User: The target is a DUF4189 domain-containing protein from Gordonia, possibly just one domain of it, and the binder is a 76-residue minibinder.

Target: MSMKRLIASVGIAAGLITTGAVAPTTPTADAAGTWGAIAWAYNGRAAGGYGSSTPGPAIREAKRRCGPQCGYFTFHDSCGAIAYQFSYGYNERRTRIARVWGYPSHRSARQAARNRLGWVTRVNSVCSWG

Starting design: MKITKEEFMKLMEENKGFVSTVDPNGSVEYSPEFKKMMKRLSKYLSPEQQRKFIEMMERGPSPSDFREFYEKYLKK

Predicted starting complex, target first:
Amino acid sequence: MSMKRLIASVGIAAGLITTGAVAPTTPTADAAGTWGAIAWAYNGRAAGGYGSSTPGPAIREAKRRCGPQCGYFTFHDSCGAIAYQFSYGYNERRTRIARVWGYPSHRSARQAARNRLGWVTRVNSVCSWG
Amino acid sequence: MKITKEEFMKLMEENKGFVSTVDPNGSVEYSPEFKKMMKRLSKYLSPEQQRKFIEMMERGPSPSDFREFYEKYLKK
């Protein structure tokens, strides 16, 4: 019937007018750190950004590499991953996508994304620190 | 009935991922795990708030996003 793409293009980062490092008011343990982001599309294109003190620059870099229509997700002081499962049935394509965040390493993030799908065609990971 | 902040944050920590399937007709289906979580949360959220939760999850929320969501919609 119809091939509907969910377009998750959100321009949130462009509207933030925070122009410089503002020291976080200190809650104790997890206030400081770096952000990572993965931008992604339903066709399997994905790219990352990392190393920023706020989420905006990481998102912007990821989307610059992925494309302006890519969706995105972020993670703080941790790693994220995206995995794709492309499968073909009787004359049909099916795409399953796992997005995970908050893991301590590239390896653990990738494994978590794989585990969600069982088998994967592609998997990519990003850590907020690189 | 209400969910405590500690219960909500634990649920979010146990669900550090988001799986979706794009069907051949273009519709998007969520994983059984996500649907189960939404069924638990639906007791505490209006349909509009459920939609906002889904939008948040699609962004890959941070711990502060979860906390803000709790304070705005789940704390009495």
């Amino acid at each position: 019937m119809s091939m509907k793409r969910l377009i998750a293009s959100v321009g949130i980062a462009a509207g933030l007018i925070t122009t410089g490092a503002v020291a976080p008011t200190t809650p104790t343990a997890d206030a400081a750190g770096t952000w990572g982001a993965i931008a992604w599309a339903y066709n399997g294109r994905a790219a990352g950004g990392y190393g920023s003190s706020t989420p905006g620059p990481a998102i912007r870099e990821a989307k610059r590499r992925c494309g302006p229509q890519c969706g995105y997700f972020t993670f703080h002081d941790s790693c994220g991953a995206i995995a794709y499962q492309f499968s073909y049935g009787y004359n049909e394509r099916r795409t399953r996508i796992a997005r995970v965040w908050g893991y301590p390493s590239h390896r653990s993030a990738r494994q978590a994304a794989r585990n969600r799908l069982g088998w994967v065609t592609r998997v990519n990971s990003v850590c907020s620190w690189g | 009935m209400k969910i405590t902040k500690e219960e909500f944050m634990k649920l979010m920590e146990e669900n550090k991922g988001f799986v979706s399937t794009v069907d051949p007709n273009g519709s998007v289906e969520y994983s059984p795990e996500f649907k189960k979580m939404m069924k638990r949360l639906s007791k505490y959220l209006s349909p509009e708030q459920q939609r906002k939760f889904i939008e948040m999850m699609e962004r890959g929320p941070s711990p502060s996003d979860f906390r803000e969501f709790y304070e705005k919609y789940l704390k009495k």

How does the binder sit?

Expert: Its first strand pairs with a target strand, with backbone hydrogen bonds from binder Phe18, Ser20 and Val22 to target Arg99, Ile97 and Thr95. Just before that strand, binder Lys16 lies against target Trp101, Gly102 and Tyr103. Binder residues 57 to 62 form a second patch, reaching target Trp101, Arg99, Thr74 and Trp35. All structures and binding changes here are computed, and none is confirmed by measurement.

User: Are the binder mutations Lys16→Met, Thr21→Val and Gly60→Asp together harmful or helpful?

Expert: Very harmful, the prediction says. The mutant has no reliable placement on the target. Originally, Lys16 hydrogen-bonds to the backbone of target Trp101 and Gly102, Thr21 rests against target Arg94 and Arg96, and the Gly60 backbone bonds to target Thr74. With three sites altered, none can be singled out.

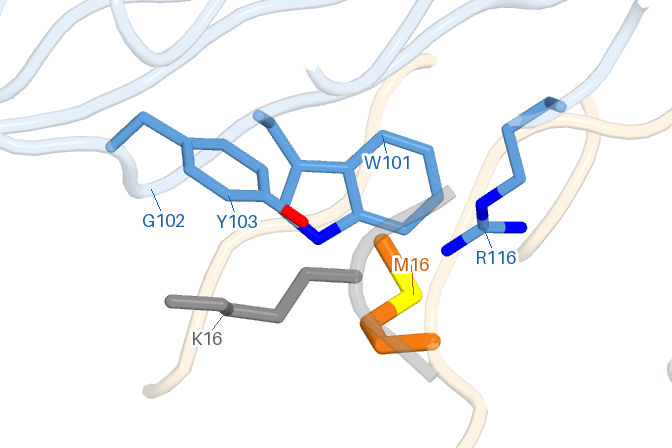
Lys16→Met overlaid on the earlier pose near target Trp101, Gly102 and Tyr103, with the old side chain gray, the new one orange and target residues blue. Throughout, dashed lines are the polar contacts of just the one model drawn; some don't hold up in repeat predictions, and the text doesn't count them.

User: Identify the impact of Thr21→Tyr on binding strength.

Expert: Predicted strength is about the same, so the starting design stays. Tyrosine leans on target Arg94 and Arg96 just as threonine does. This strand position apparently has room for a ring but gains little from one.

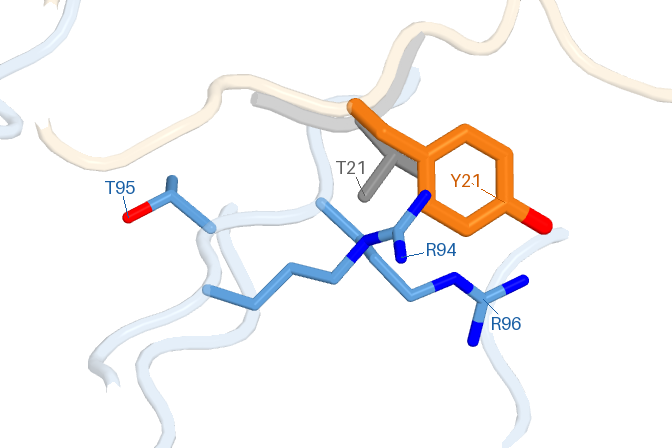
Thr21→Tyr beside target Arg94, Thr95 and Arg96.

User: Is the mutant with Lys16→Asp, Asn25→Tyr and Phe66→Met a poorer binder than the starting design?

Expert: Yes, it is predicted to be far poorer, with no dependable pose. Asn25, in a loop, has no lasting target contact, and Phe66, in the fourth helix, only grazes target Trp101. That makes the short, negative aspartate at 16 a suspect, though the other two could affect the binder's fold.

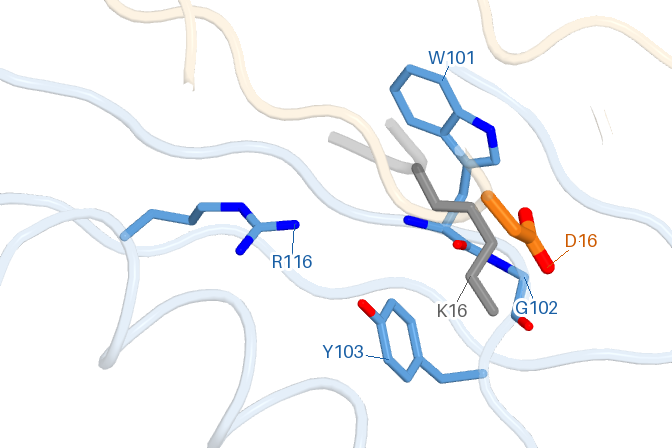
Lys16→Asp near target Trp101, Gly102 and Tyr103.

User: Does Lys16→Gly alone retain less affinity than the starting design?

Expert: Yes, far less in the prediction, and its position on the target is uncertain. Glycine can still make backbone hydrogen bonds, but has no side chain to lay against target Trp101 and Tyr103. It may also loosen the loop.

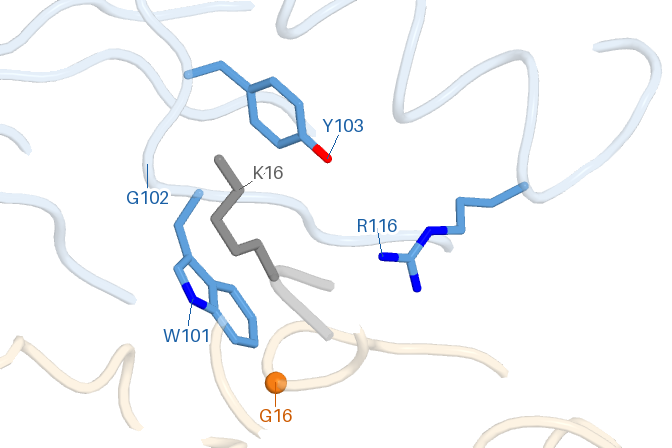
Lys16→Gly overlaid on the earlier pose near target Trp101, Gly102 and Tyr103.

User: Is combining Val19→Ile, Pro61→Asn and Ser62→Phe harmful or helpful?

Expert: Harmful, going by the model, which finds no convincing arrangement. Val19 normally nestles against target Ala98 and Arg116, while the loop residues Pro61 and Ser62 meet target Trp101 and Trp35. Extra bulk or the loss of proline's stiffness could be responsible.

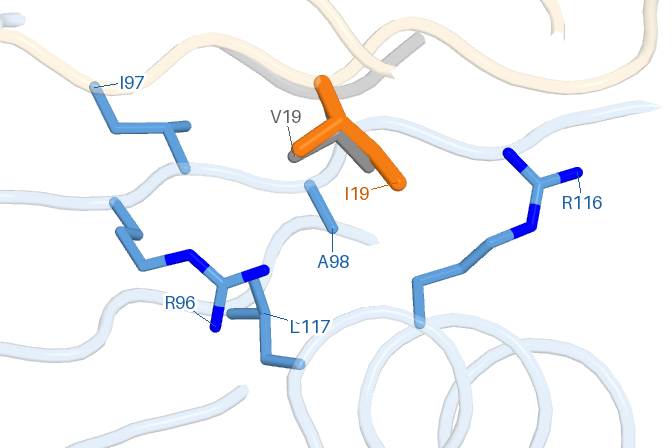
Val19→Ile near target Ala98, Arg116 and Leu117.

User: What do Lys16→Gln, Phe18→Tyr and Arg59→Lys do to binding strength?

Expert: Predicted strength decreases, and the pose is unresolved. The substitutions look mild, but all fall on contact residues: Lys16 at target Trp101 to Tyr103, Phe18 against target Arg99 and Trp101, and Arg59 bonded through its backbone to target Thr74. Their effects cannot be separated.

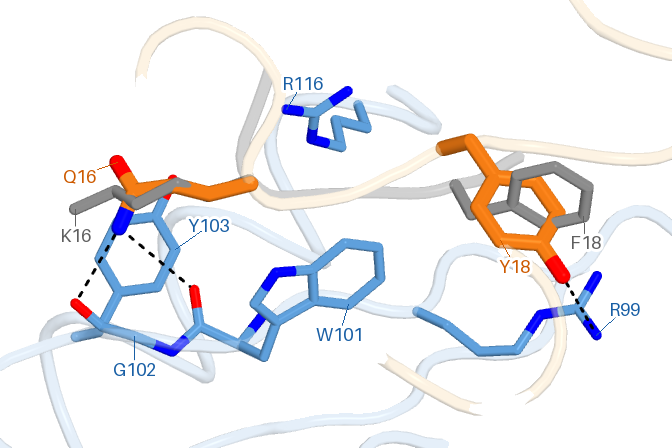
Lys16→Gln and Phe18→Tyr around target Arg99, Trp101 and Tyr103.

User: Is the Val22→Pro mutant a poorer binder than the starting design?

Expert: No, it is predicted to bind better and becomes the best design so far. Proline has no backbone NH, and the hydrogen bond to target Thr95 disappears, but the ring keeps the contact with target Tyr42 and adds Ile97. Binder Gly17 gains a backbone bond to target Arg116 and Val19 reaches target Leu117, while Thr21 loses target Arg96. The added nonpolar contact and stiffer backbone plausibly outweigh the losses.

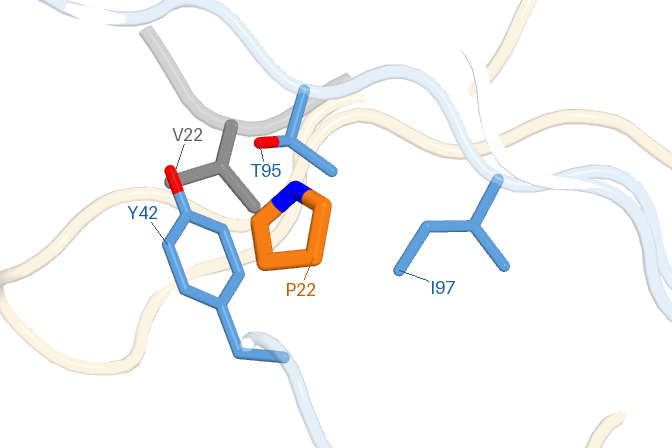
Val22→Pro beside target Tyr42, Thr95 and Ile97.

User: With Pro22 in place, does Thr21→Glu retain less affinity?

Expert: No, its computed affinity is higher, so Glu21 is carried forward. Threonine only rests against target Arg94, whereas glutamate forms a salt bridge with it and also contacts Arg96. A negative charge seems to suit these two arginines, even though binder Gly60 loses its bond to target Thr74.

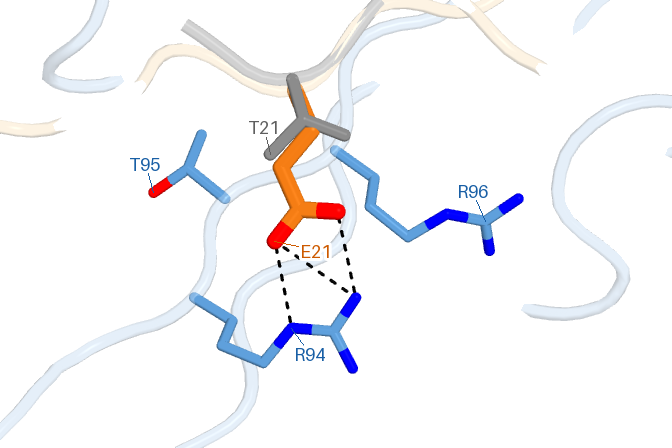
Thr21→Glu beside target Arg94 and Arg96.

User: Is Lys16→Met on its own harmful or helpful?

Expert: Strongly harmful in the model, leaving no trustworthy pose. Methionine is nearly as long as lysine and could in principle cover target Trp101 and Tyr103, but it has no charged amino group. As glycine also fares badly, lysine's tip probably matters, perhaps through the hydrogen bond to the backbone of target Gly102.

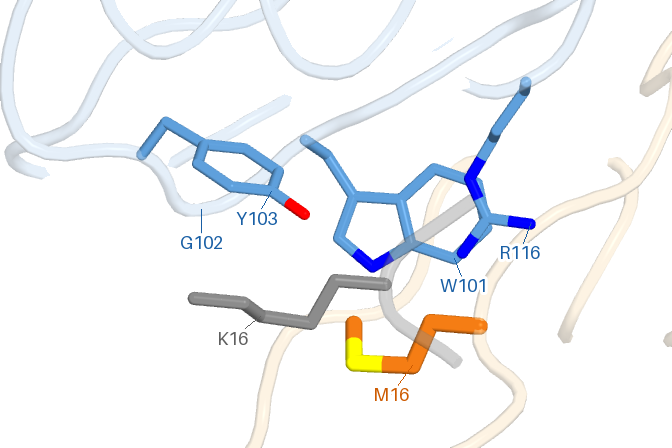
Lys16→Met overlaid on the earlier pose near target Trp101, Gly102 and Tyr103.

User: Identify the impact of Val19→Met.

Expert: Predicted binding strength falls sharply, and the binder cannot be placed with confidence. In the best design so far, Val19 sits among target Arg96, Ala98, Arg116 and Leu117. The isoleucine-containing mutant also lost ground, albeit with other mutations, so this site may have little room for anything larger than valine.

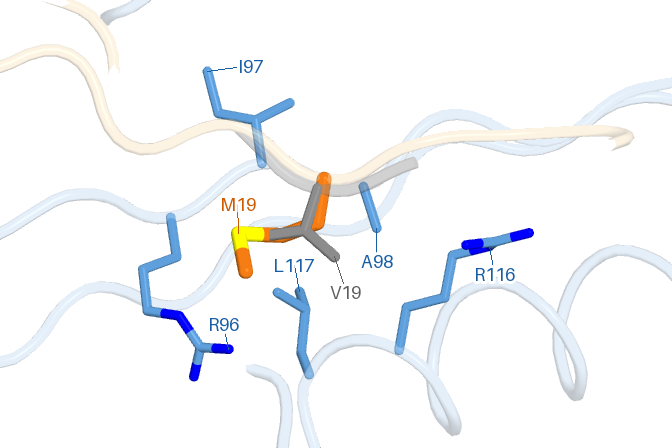
Val19→Met overlaid on the earlier pose among target Arg96, Ala98, Arg116 and Leu117.

User: Is Met57→Trp a poorer binder than the best design so far?

Expert: No, the two are predicted to be about equivalent, and Met57 stays. Either side chain reaches from the third helix to target Trp101. The bond from binder Gly60 to target Thr74 returns, but neither that nor the larger ring brings an evident benefit.

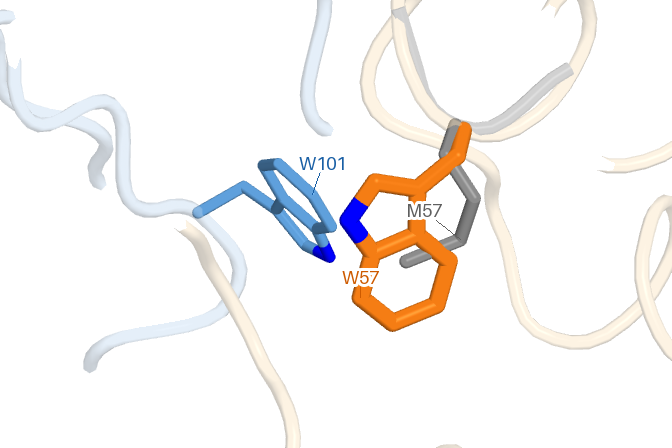
Met57→Trp against target Trp101, with the old binder overlaid on the new pose.

User: Does the mutant with Pro32→Glu, Glu58→Asn and Asp65→Gln retain less affinity?

Expert: No, it is expected to hold more, and all three mutations are kept. By now Glu58 forms a salt bridge with target Arg99; asparagine replaces that with hydrogen bonds from both backbone and side chain. Neighbouring Arg59 gains a bond to the backbone of target Tyr72. Gln65 just brushes target Trp35, and position 32, in the second helix, stays clear of the target. The new hydrogen bonds may help, but no mutation can be credited alone.

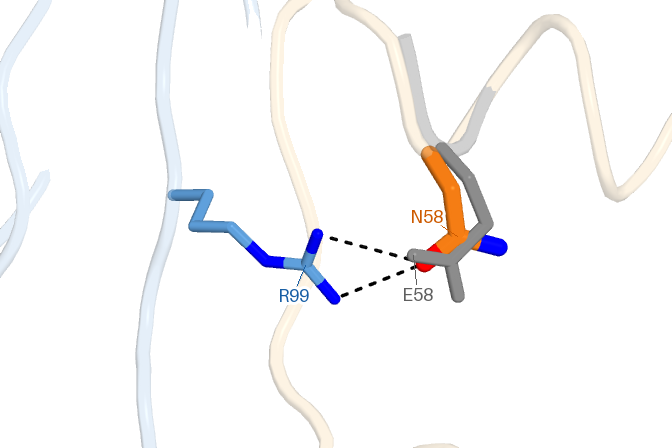
Glu58→Asn beside target Arg99.

User: Is Gly17→Ala harmful or helpful?

Expert: Very harmful, as modelled. At the start of the strand, glycine's backbone hydrogen bond to target Arg116 gives way to simple contact with alanine. The binder shifts, and Val19 loses target Arg96 and Leu117. In this sequence, the added methyl group may be hard to accommodate.

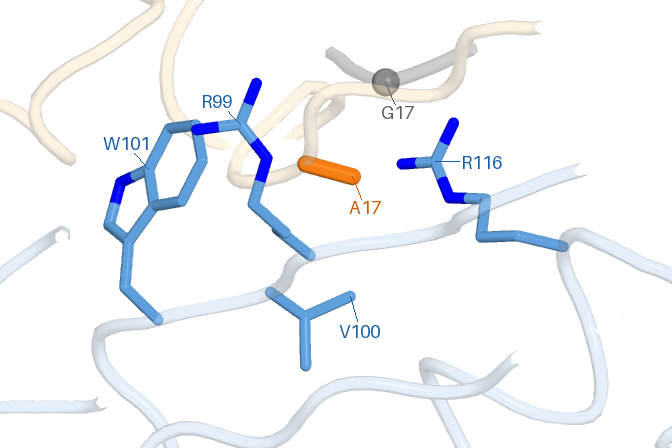
Gly17→Ala near target Arg116 and Trp101.

User: How do Lys16→Val, Ser20→Val and Asp23→Leu affect binding strength?

Expert: It decreases greatly in the prediction. Val16 keeps the backbone bond to target Trp101 and touches Trp101 and Tyr103, but loses the bond to Gly102. Val20 preserves the pairing with target Ile97, and position 23 makes no persistent contact either way. The pose moves, and binder Arg59 loses its bond to target Tyr72. This fits a need for lysine at 16, without isolating it.

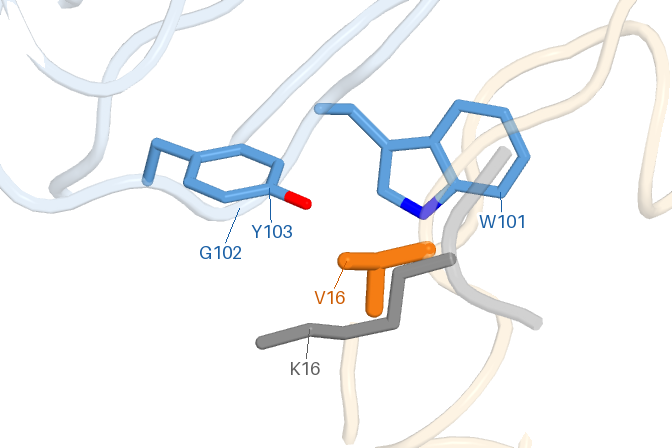
Lys16→Val beside target Trp101, Gly102 and Tyr103.

User: Is the mutant with Pro22→Glu, Met57→Arg and Asn58→His a poorer binder?

Expert: Yes, a far poorer one by prediction. Glu22 restores the backbone bond to target Thr95 and still meets Tyr42 and Ile97, while Arg57 stays against target Trp101. His58, however, loses both bonds to target Arg99 and only skims Tyr72 and Phe73. The binder shifts, its Pro61 leaves target Trp101, and its Val19 leaves target Arg96. New hydrogen bonds, including one from binder Ser20 to target Arg99, apparently do not compensate.

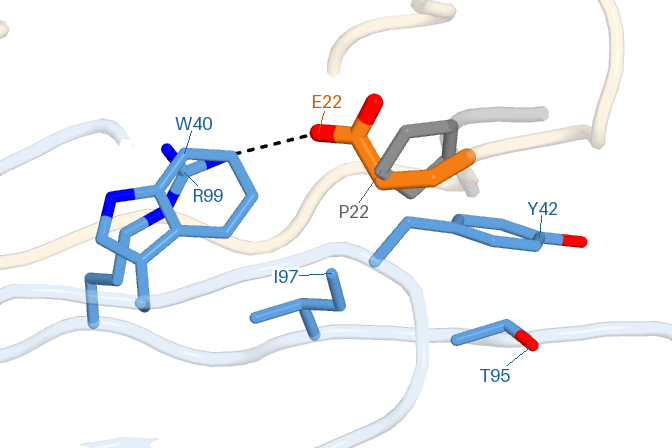
Pro22→Glu near target Tyr42, Thr95 and Ile97.

User: Does combining Phe18→Met, Asn58→His and Arg59→Asp retain less affinity?

Expert: Yes, much less as computed, with no credible pose. The mutations affect Phe18's contact with target Arg99 and Trp101, Asn58's bonds to target Arg99, and Arg59's hold on target Tyr72 and Thr74. Both His58 mutants fare badly, though each has other changes.

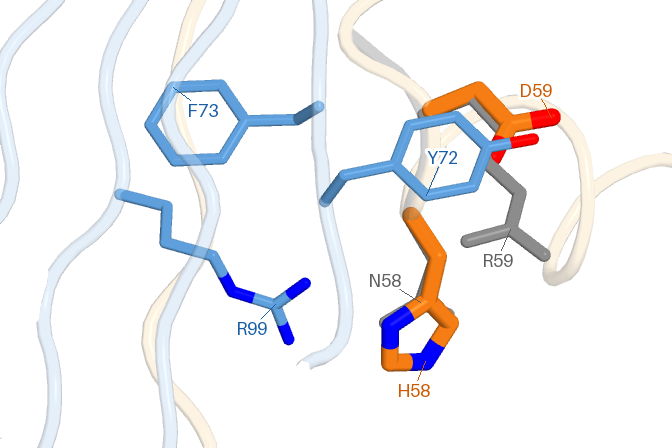
Arg59→Asp and Asn58→His overlaid on the earlier pose near target Tyr72, Phe73 and Arg99.

User: Are Gly17→Ala, Phe18→Val and Ser27→Lys together harmful or helpful?

Expert: Helpful, the prediction indicates, and this becomes the best design so far. Ala17 again touches target Arg116, Val18 keeps phenylalanine's contacts with target Arg99 and Trp101, and Lys27, in the second strand, stays off the target. The pose shifts and Val19 again loses target Arg96 and Leu117. This time, binder Glu14 gains a backbone bond to target Arg116, Lys16 settles against target Gly102, and Glu68 reaches target Pro27. Since Ala17 alone is unfavorable, its effect seems to depend on its companions. The smaller Val18 may let the strand reseat, but Lys27 could contribute too.

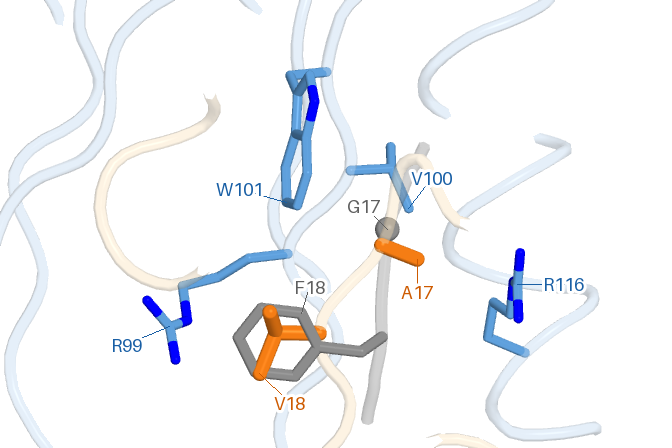
Phe18→Val and Gly17→Ala near target Arg99, Trp101 and Arg116, with the old binder overlaid on the new pose.

User: Identify the impact of Leu74→Ile.

Expert: Predicted binding strength is essentially unaffected, so Leu74 stays. The pose moves, but neither side chain at this fourth-helix position engages the target.

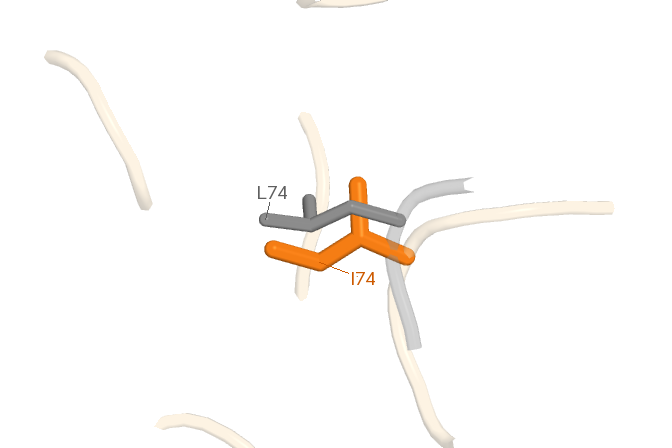
Leu74→Ile, with no target residue close enough to draw.

User: Which design is best overall, and what does this target want?

Expert: The best carries Gly17→Ala, Phe18→Val, Thr21→Glu, Val22→Pro, Ser27→Lys, Pro32→Glu, Glu58→Asn and Asp65→Gln. It is predicted to bind far better than the start, with a confidently modelled interface.

Final design: MKITKEEFMKLMEENKAVVSEPDPNGKVEYSEEFKKMMKRLSKYLSPEQQRKFIEMMNRGPSPSQFREFYEKYLKK

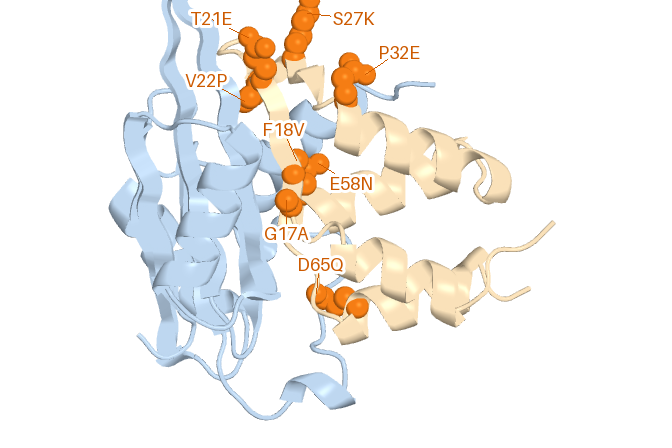
The final complex, with the target pale blue, the binder pale orange and side chains that differ from the start as orange spheres.

The predictions favor a binder strand paired with target Ile97 and Arg99. Along it, they favor compact Val19 against target Ala98 and Arg116, negative Glu21 by target Arg94 and Arg96, and Pro22 against target Trp40, Tyr42 and Ile97. Just ahead of it, they favor long, positively charged Lys16 across target Trp101 to Tyr103.

In the second patch, the preferred design has Met57 and Pro61 against target Trp101, polar Asn58 bonded to target Arg99, and Arg59 at target Tyr72 and Thr74. Binder Ser62, Ser64, Gln65 and Glu68 add contacts around target Pro27 and Asp30.

The predictions argue against replacing Lys16, lengthening Val19, introducing Ala17 without Val18 and Lys27, and, less certainly, histidine at 58. Larger aromatic side chains at 21 and 57 bring no predicted gain.